# Editing a minibinder against a KTSC domain-containing protein

The target was a KTSC domain-containing protein from Bacteroidota.

Target sequence: MKVYANKKGDSGVLAYEVGRDFIRLRFRDSDKIYTYSNESAGMQNVTSMKRLAESGKGLSTFVTRNVRDKFEK

Starting binder: GLSVKEQLERLEDEIDDLEDELEAEGTPAAEEDQQIVLNFMVAILNAIEAGASERALRRLKRQTEEAIRQVKERKRRRQQ

Modelled complex:
Amino acid sequence: MKVYANKKGDSGVLAYEVGRDFIRLRFRDSDKIYTYSNESAGMQNVTSMKRLAESGKGLSTFVTRNVRDKFEK
Amino acid sequence: GLSVKEQLERLEDEIDDLEDELEAEGTPAAEEDQQIVLNFMVAILNAIEAGASERALRRLKRQTEEAIRQVKERKRRRQQ
């Protein structure tokens, strides 16, 4: 997994992994890895999450506001 | 000097700072404003990735600046 830059130092996201049709996130205070795929969260959301992850900004807020509970079970 | 792309990247940073202030406020109105500024950050990132024309990027810049002004004004009024 790749370290999330967290340019403000206040994000709950620690790390991410980008795949072709998914992004995986690891959050602070949890050992669980959450997979958001085109199937589970929609292609537009996954694309946006990848861009936010690479930018180091806004990813945690996006997850909370747009893909809450849309990870693969 | 700065290209329109670099100006948009500076707006991303301004949105990020504003998002932090709205998160700290924590009210339902602030949460609605968080979504508004996040939508613009995503729009900027998508437009740059898609290779949008300079004219399209300048329009997005103006729209983003206006949204930021409105969010800041609403925030200011809530604090009176």
């Amino acid at each position: 997994m790749k370290v999330y830059a967290n340019k403000k130092g206040d994000s709950g996201v620690l790390a991410y992994e980008v795949g072709r049709d998914f992004i995986r996130l690891r959050f602070r205070d949890s050992d669980k890895i959450y997979t958001y795929s085109n199937e589970s969260a929609g292609m537009q959301n996954v694309t946006s999450m990848k861009r936010l992850a690479e930018s180091g900004k806004g990813l945690s807020t996006f997850v909370t506001r747009n893909v809450r509970d849309k990870f693969e079970k | 000097g700065l290209s329109v792309k670099e100006q948009l990247e500076r707006l991303e940073d301004e949105i990020d700072d504003l998002e932090d202030e709205l998160e700290a406020e924590g009210t339902p109105a602030a949460e609605e404003d968080q979504q508004i500024v996040l939508n613009f950050m995503v729009a900027i990132l998508n437009a740059i990735e898609a290779g949008a024309s300079e004219r399209a990027l300048r329009r997005l810049k103006r729209q983003t600046e206006e949204a930021i002004r409105q969010v800041k004004e609403r925030k200011r009024r809530r604090q009176q």

All structures and outcomes described here were computed predictions, and none was tested by experiment.

## Design 1: E12->D + V42->Q

With E12->D + V42->Q, predicted binding came out weaker than for the starting binder, which remained the running best. The edits shortened an acid on helix 1 and made a hydrophobic position on helix 2 polar. Neither binder could be placed reliably on the target, so contacts offered no explanation.

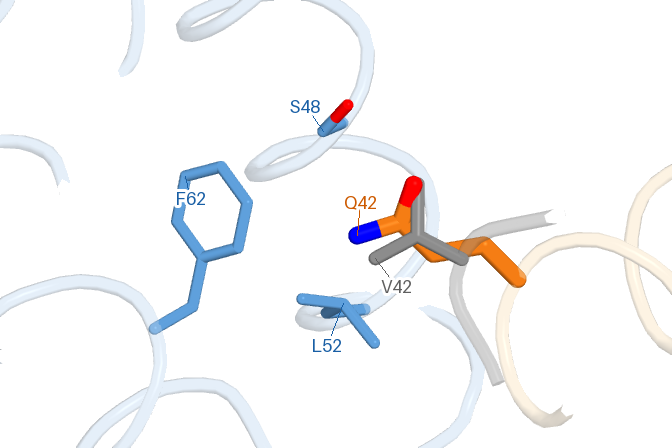
The V42->Q edit, with the old side chain in gray, the new one in orange, and target S48, L52 and F62 in blue. Here and below, any dashes link polar atoms that lie close in one sampled model; a bond that most other predictions lack is treated as absent in the text.

## Design 2: E12->K

E12->K underperformed the running best in the prediction and was dropped. It reversed a charge on helix 1, but the binding mode was uncertain both before and after, so the loss could not be traced to a contact.

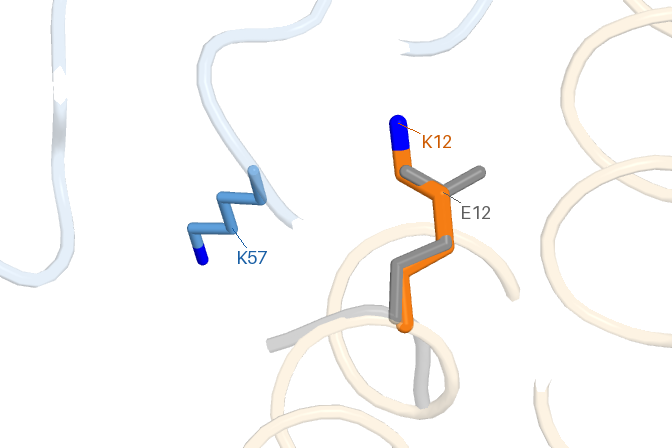
The E12->K edit, shown with target K57.

## Design 3: A43->E

A43->E left the modelled binder about as sticky as before and was not kept. Replacing this small helix 2 side chain with an acid still gave no well-defined complex.

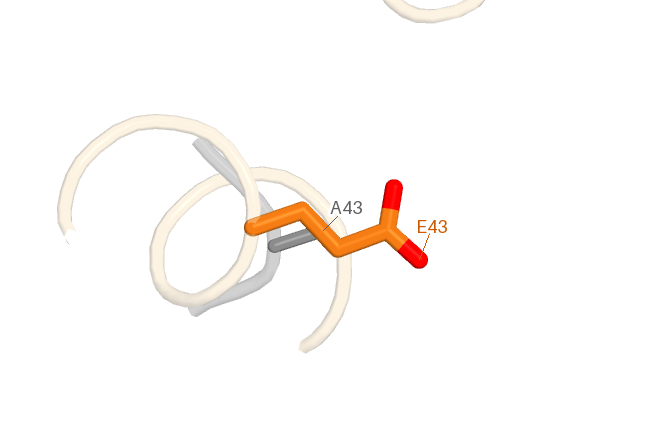
The A43->E edit, with no target residue near enough to be drawn.

## Design 4: V42->I

With V42->I, predicted binding came out stronger, and this design became the running best. The binder now took up a well-defined position, with I42 resting against target S48, L52 and F62. Isoleucine keeps valine's branching and adds one carbon, which probably let it fill this largely hydrophobic patch better.

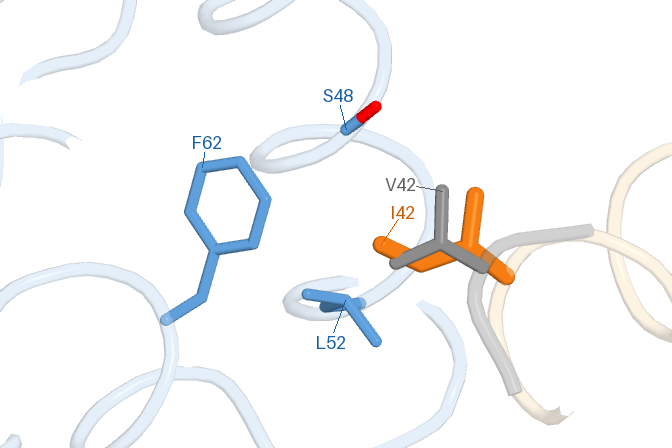
The V42->I edit, shown with target S48, L52 and F62.

## Design 5: D13->H + D17->Y

D13->H + D17->Y fell far short of the running best in the prediction and was discarded. Binder D13 had formed a salt bridge with target K57, and binder D17 another with target K8. Without the two acids, the binder's placement became uncertain. This suggested that charge pairing helped hold helix 1, though the two edits' effects could not be separated.

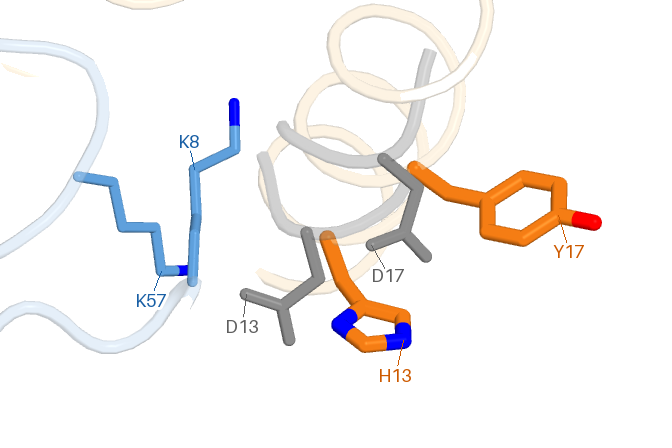
The D13->H + D17->Y edits, shown with target K8 and K57.

## Design 6: D13->W + D16->E

D13->W + D16->E made the modelled binder far less sticky, and neither edit was kept. Tryptophan removed the charge that had paired with target K57, while glutamate lengthened a side chain that had lain against target K8 and K57. No reliable complex emerged, and lost charge, added bulk or both could have been responsible.

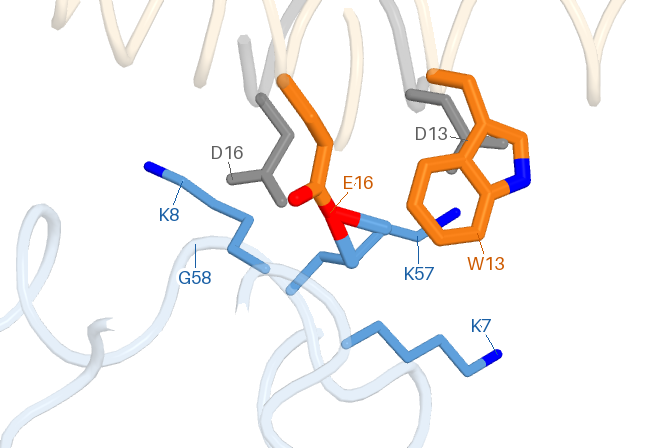
The D13->W + D16->E edits, shown with target K7, K8, K57 and G58.

## Design 7: E12->Q + D13->Q

With E12->Q + D13->Q, predicted binding came out far weaker, so the running best stood. Both binder acids had made salt bridges with target K57, and the binding mode again became uncertain. Glutamine can hydrogen-bond but carries no charge, so polarity alone was apparently not enough across these two positions.

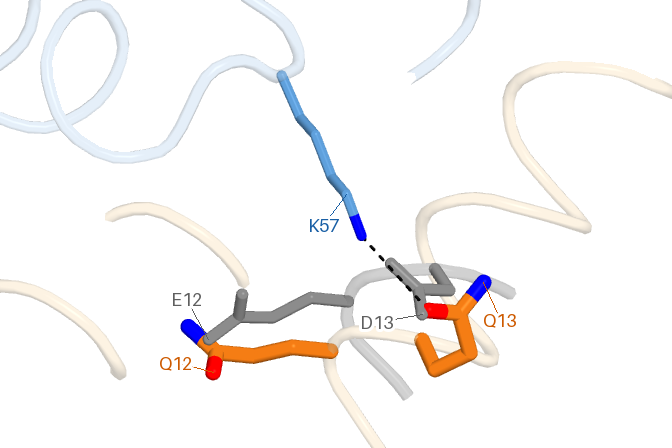
The E12->Q + D13->Q edits, shown with target K57.

## Design 8: E49->F

E49->F outperformed the running best in the prediction and was carried forward alongside I42. On helix 2, the glutamate had leaned against target R51 without forming a salt bridge, and phenylalanine kept that contact. An aromatic ring plausibly offered a better surface for arginine's aliphatic stem and flat, positively charged head.

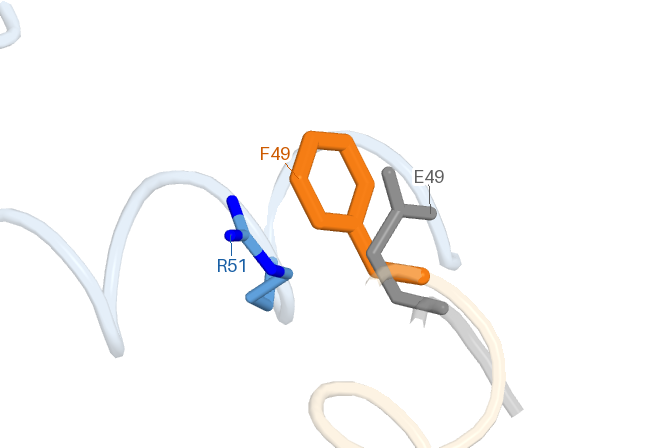
The E49->F edit, shown with target R51.

## Design 9: E9->Q

E9->Q left the binder's predicted stickiness about the same and was not adopted. Both side chains only grazed target K57, so this helix 1 charge seemed to contribute little.

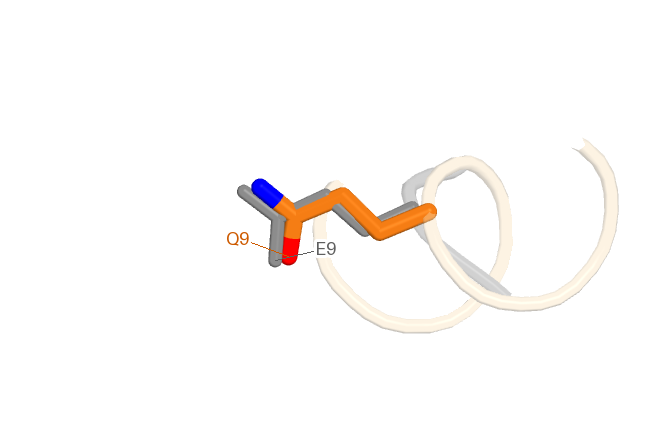
The E9->Q edit, with no target residue close enough to be shown.

## Design 10: F49->D

With F49->D, predicted binding came out far weaker, and F49 stayed. The aspartate still lay against target R51 and even gained a salt bridge with it. An exposed ion pair competes with water, and this one probably could not repay the loss of the ring's broad surface.

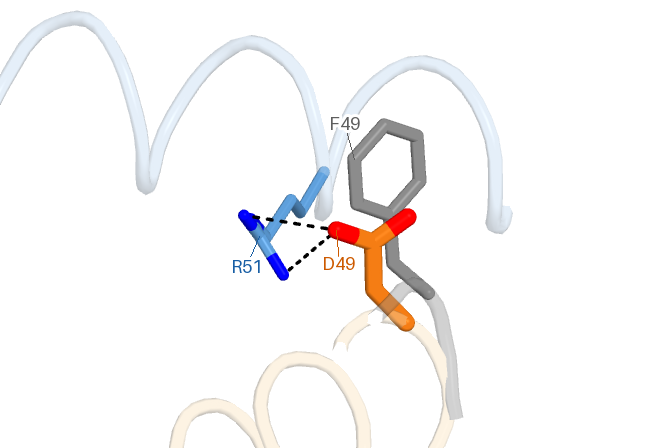
The F49->D edit, shown with target R51.

## Design 11: N46->Q

N46->Q trailed the running best in the prediction and was set aside. Both amides hydrogen-bonded to target R51, but elsewhere on helix 2, binder M41 lost its contact with target L52. The longer side chain may have kept its hydrogen bond at the expense of nearby packing.

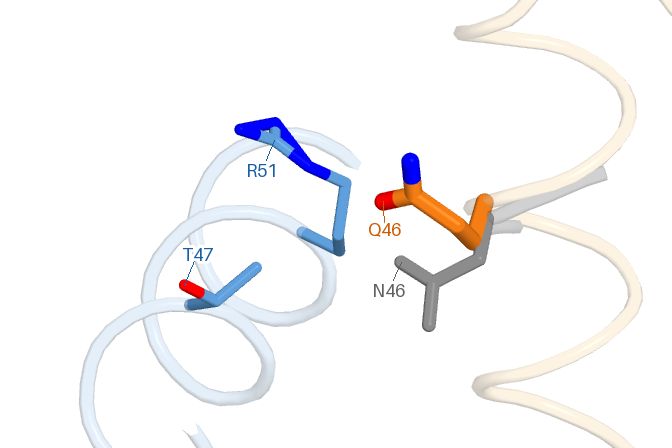
The N46->Q edit, shown with target T47 and R51.

## Design 12: E9->D + Q34->M

E9->D + Q34->M rendered the modelled binder far less sticky and was dropped. Binder position 9 went from a glancing contact with target K57 to a salt bridge. Position 34, on helix 2, merely brushed target T61 and R65 with either side chain. These contacts did not explain the loss, and neither edit could be singled out.

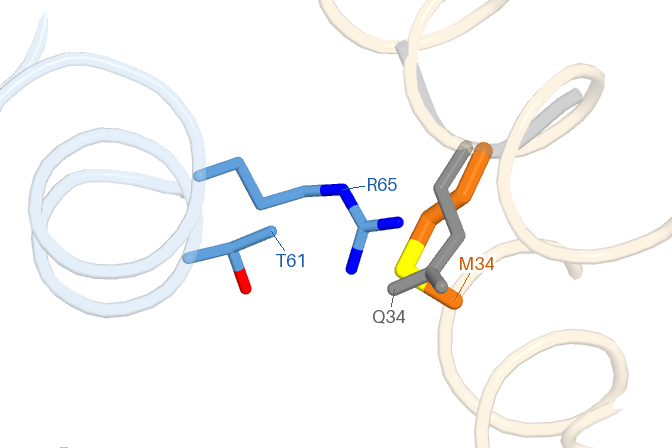
The Q34->M edit, shown with target T61 and R65.

## Design 13: E12->V + V71->A

With E12->V + V71->A, predicted binding came out stronger, and both edits entered the running best. Binder position 12 traded its salt bridge with target K57 for a marginal contact, and binder D16 stopped packing against target K8. Position 71, on helix 3, had no consistent target contact before or after.

The contacts did not account for the gain, and neither edit was tried alone. Still, the salt bridge from position 12 was evidently dispensable here, with D13 in place.

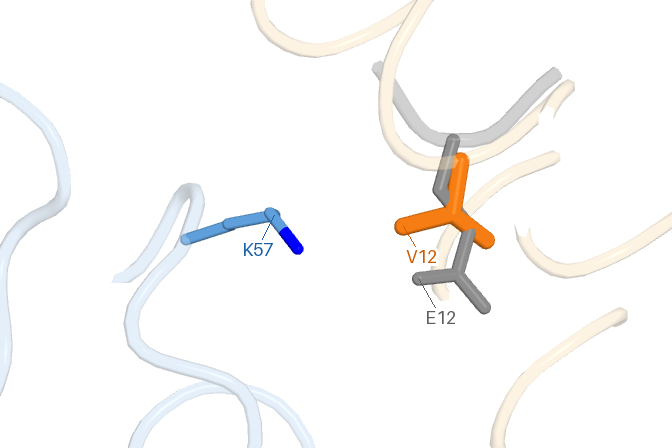
The E12->V edit, shown with target K57.

## Design 14: L38->K

L38->K greatly underperformed the running best in the prediction and was discarded. The helix 2 leucine had nestled against target L52, G58, T61 and F62, whereas the lysine variant had no dependable placement. The likely cause was the cost of burying a charge against this mostly nonpolar surface.

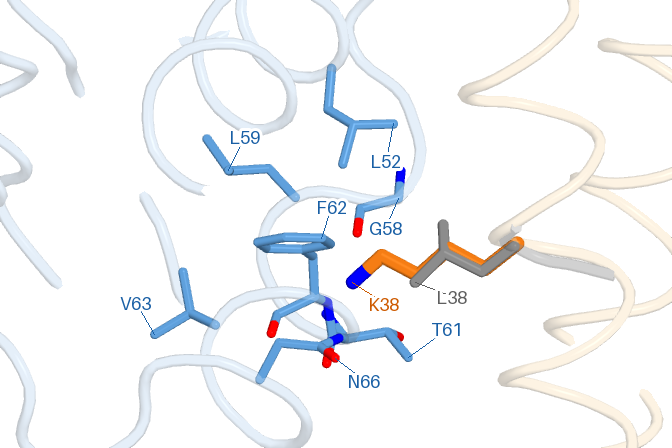
The L38->K variant laid onto the earlier design's pose, with target residues including L52, G58, T61 and F62.

## Design 15: E19->I + F49->Y

E19->I + F49->Y made the modelled binder stickier, and both edits were carried forward. On helix 1, position 19 gave up a hydrogen bond to target T61 but stayed packed against it, while binder D20 lost its packing against target K8. Binder Y49 lay against target R51, as the phenylalanine had.

Isoleucine may have suited the threonine's methyl group, and tyrosine kept the ring while adding a hydroxyl. Either edit, or both, could have supplied the gain.

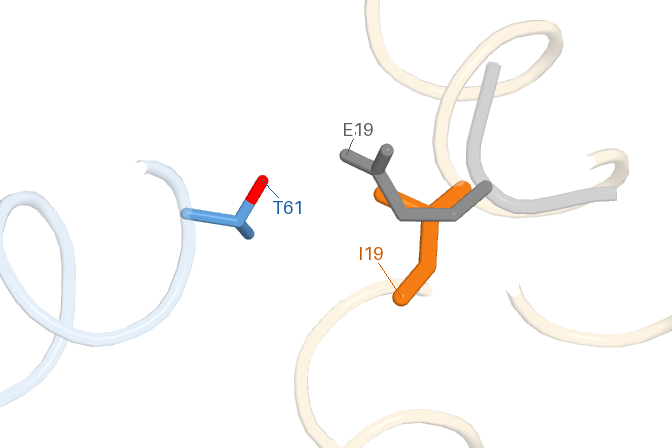
The E19->I edit, shown with target T61.

## Design 16: D13->Y

With D13->Y, predicted binding came out far weaker, leaving the running best unchanged. The tyrosine lay against target K57 but could not replace the aspartate's salt bridge. This edit isolated position 13 and, in line with designs 5 to 7, suggested that its negative charge mattered. A ring had suited target R51, but that preference did not extend to this lysine contact.

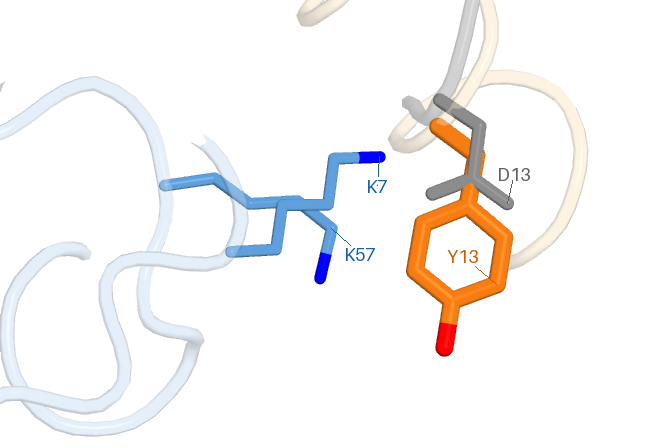
The D13->Y edit, shown with target K7 and K57.

## The final design

Design 15 was the best overall and was predicted to bind far better than the start. It carried E12->V + E19->I + V42->I + E49->Y + V71->A, and its interface was modelled with confidence.

Final binder: GLSVKEQLERLVDEIDDLIDELEAEGTPAAEEDQQIVLNFMIAILNAIYAGASERALRRLKRQTEEAIRQAKERKRRRQQ

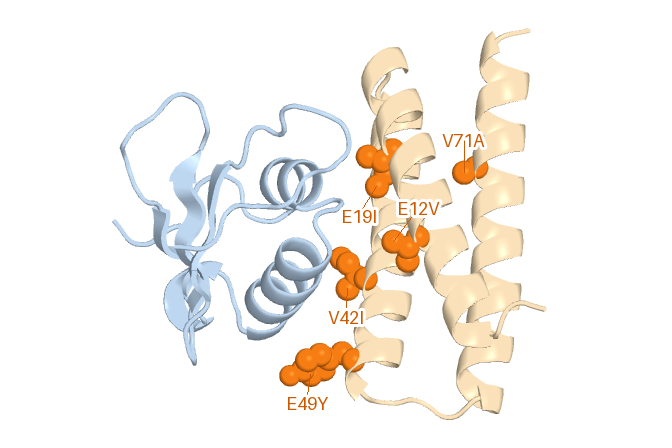
The whole final complex, with the target in pale blue, the binder in pale orange, and side chains that differ from the start as orange spheres.

## What the predictions favored

The predictions favored a hydrophobic face on binder helix 2, where L38, M41, I42 and L45 gathered around target L52, with L38 and I42 also reaching target F62. Isoleucine did better than valine at position 42. At position 49, an aromatic ring against target R51 did better than either acid.

On helix 1, they favored acids facing the target's lysines, most clearly D13 paired with target K57. In the final complex, binder D16, D17 and D20 formed salt bridges with target K8, and binder I19 rested on target T61. From helix 2, E31 paired with target R65 and Q35 hydrogen-bonded to target N66. The roles of binder D20, E31, Q35, M41 and L45 were read from the modelled structure alone, since none was edited.

The changes to avoid were removing the acid at binder position 13, putting lysine at 38, lengthening N46 to glutamine, and trading the ring at 49 for an acid. Salt bridges had to be judged by position: designs that gained one at 9 or 49 were predicted to bind far worse, while one that lost the bridge at 12 but kept D13 was predicted to bind better.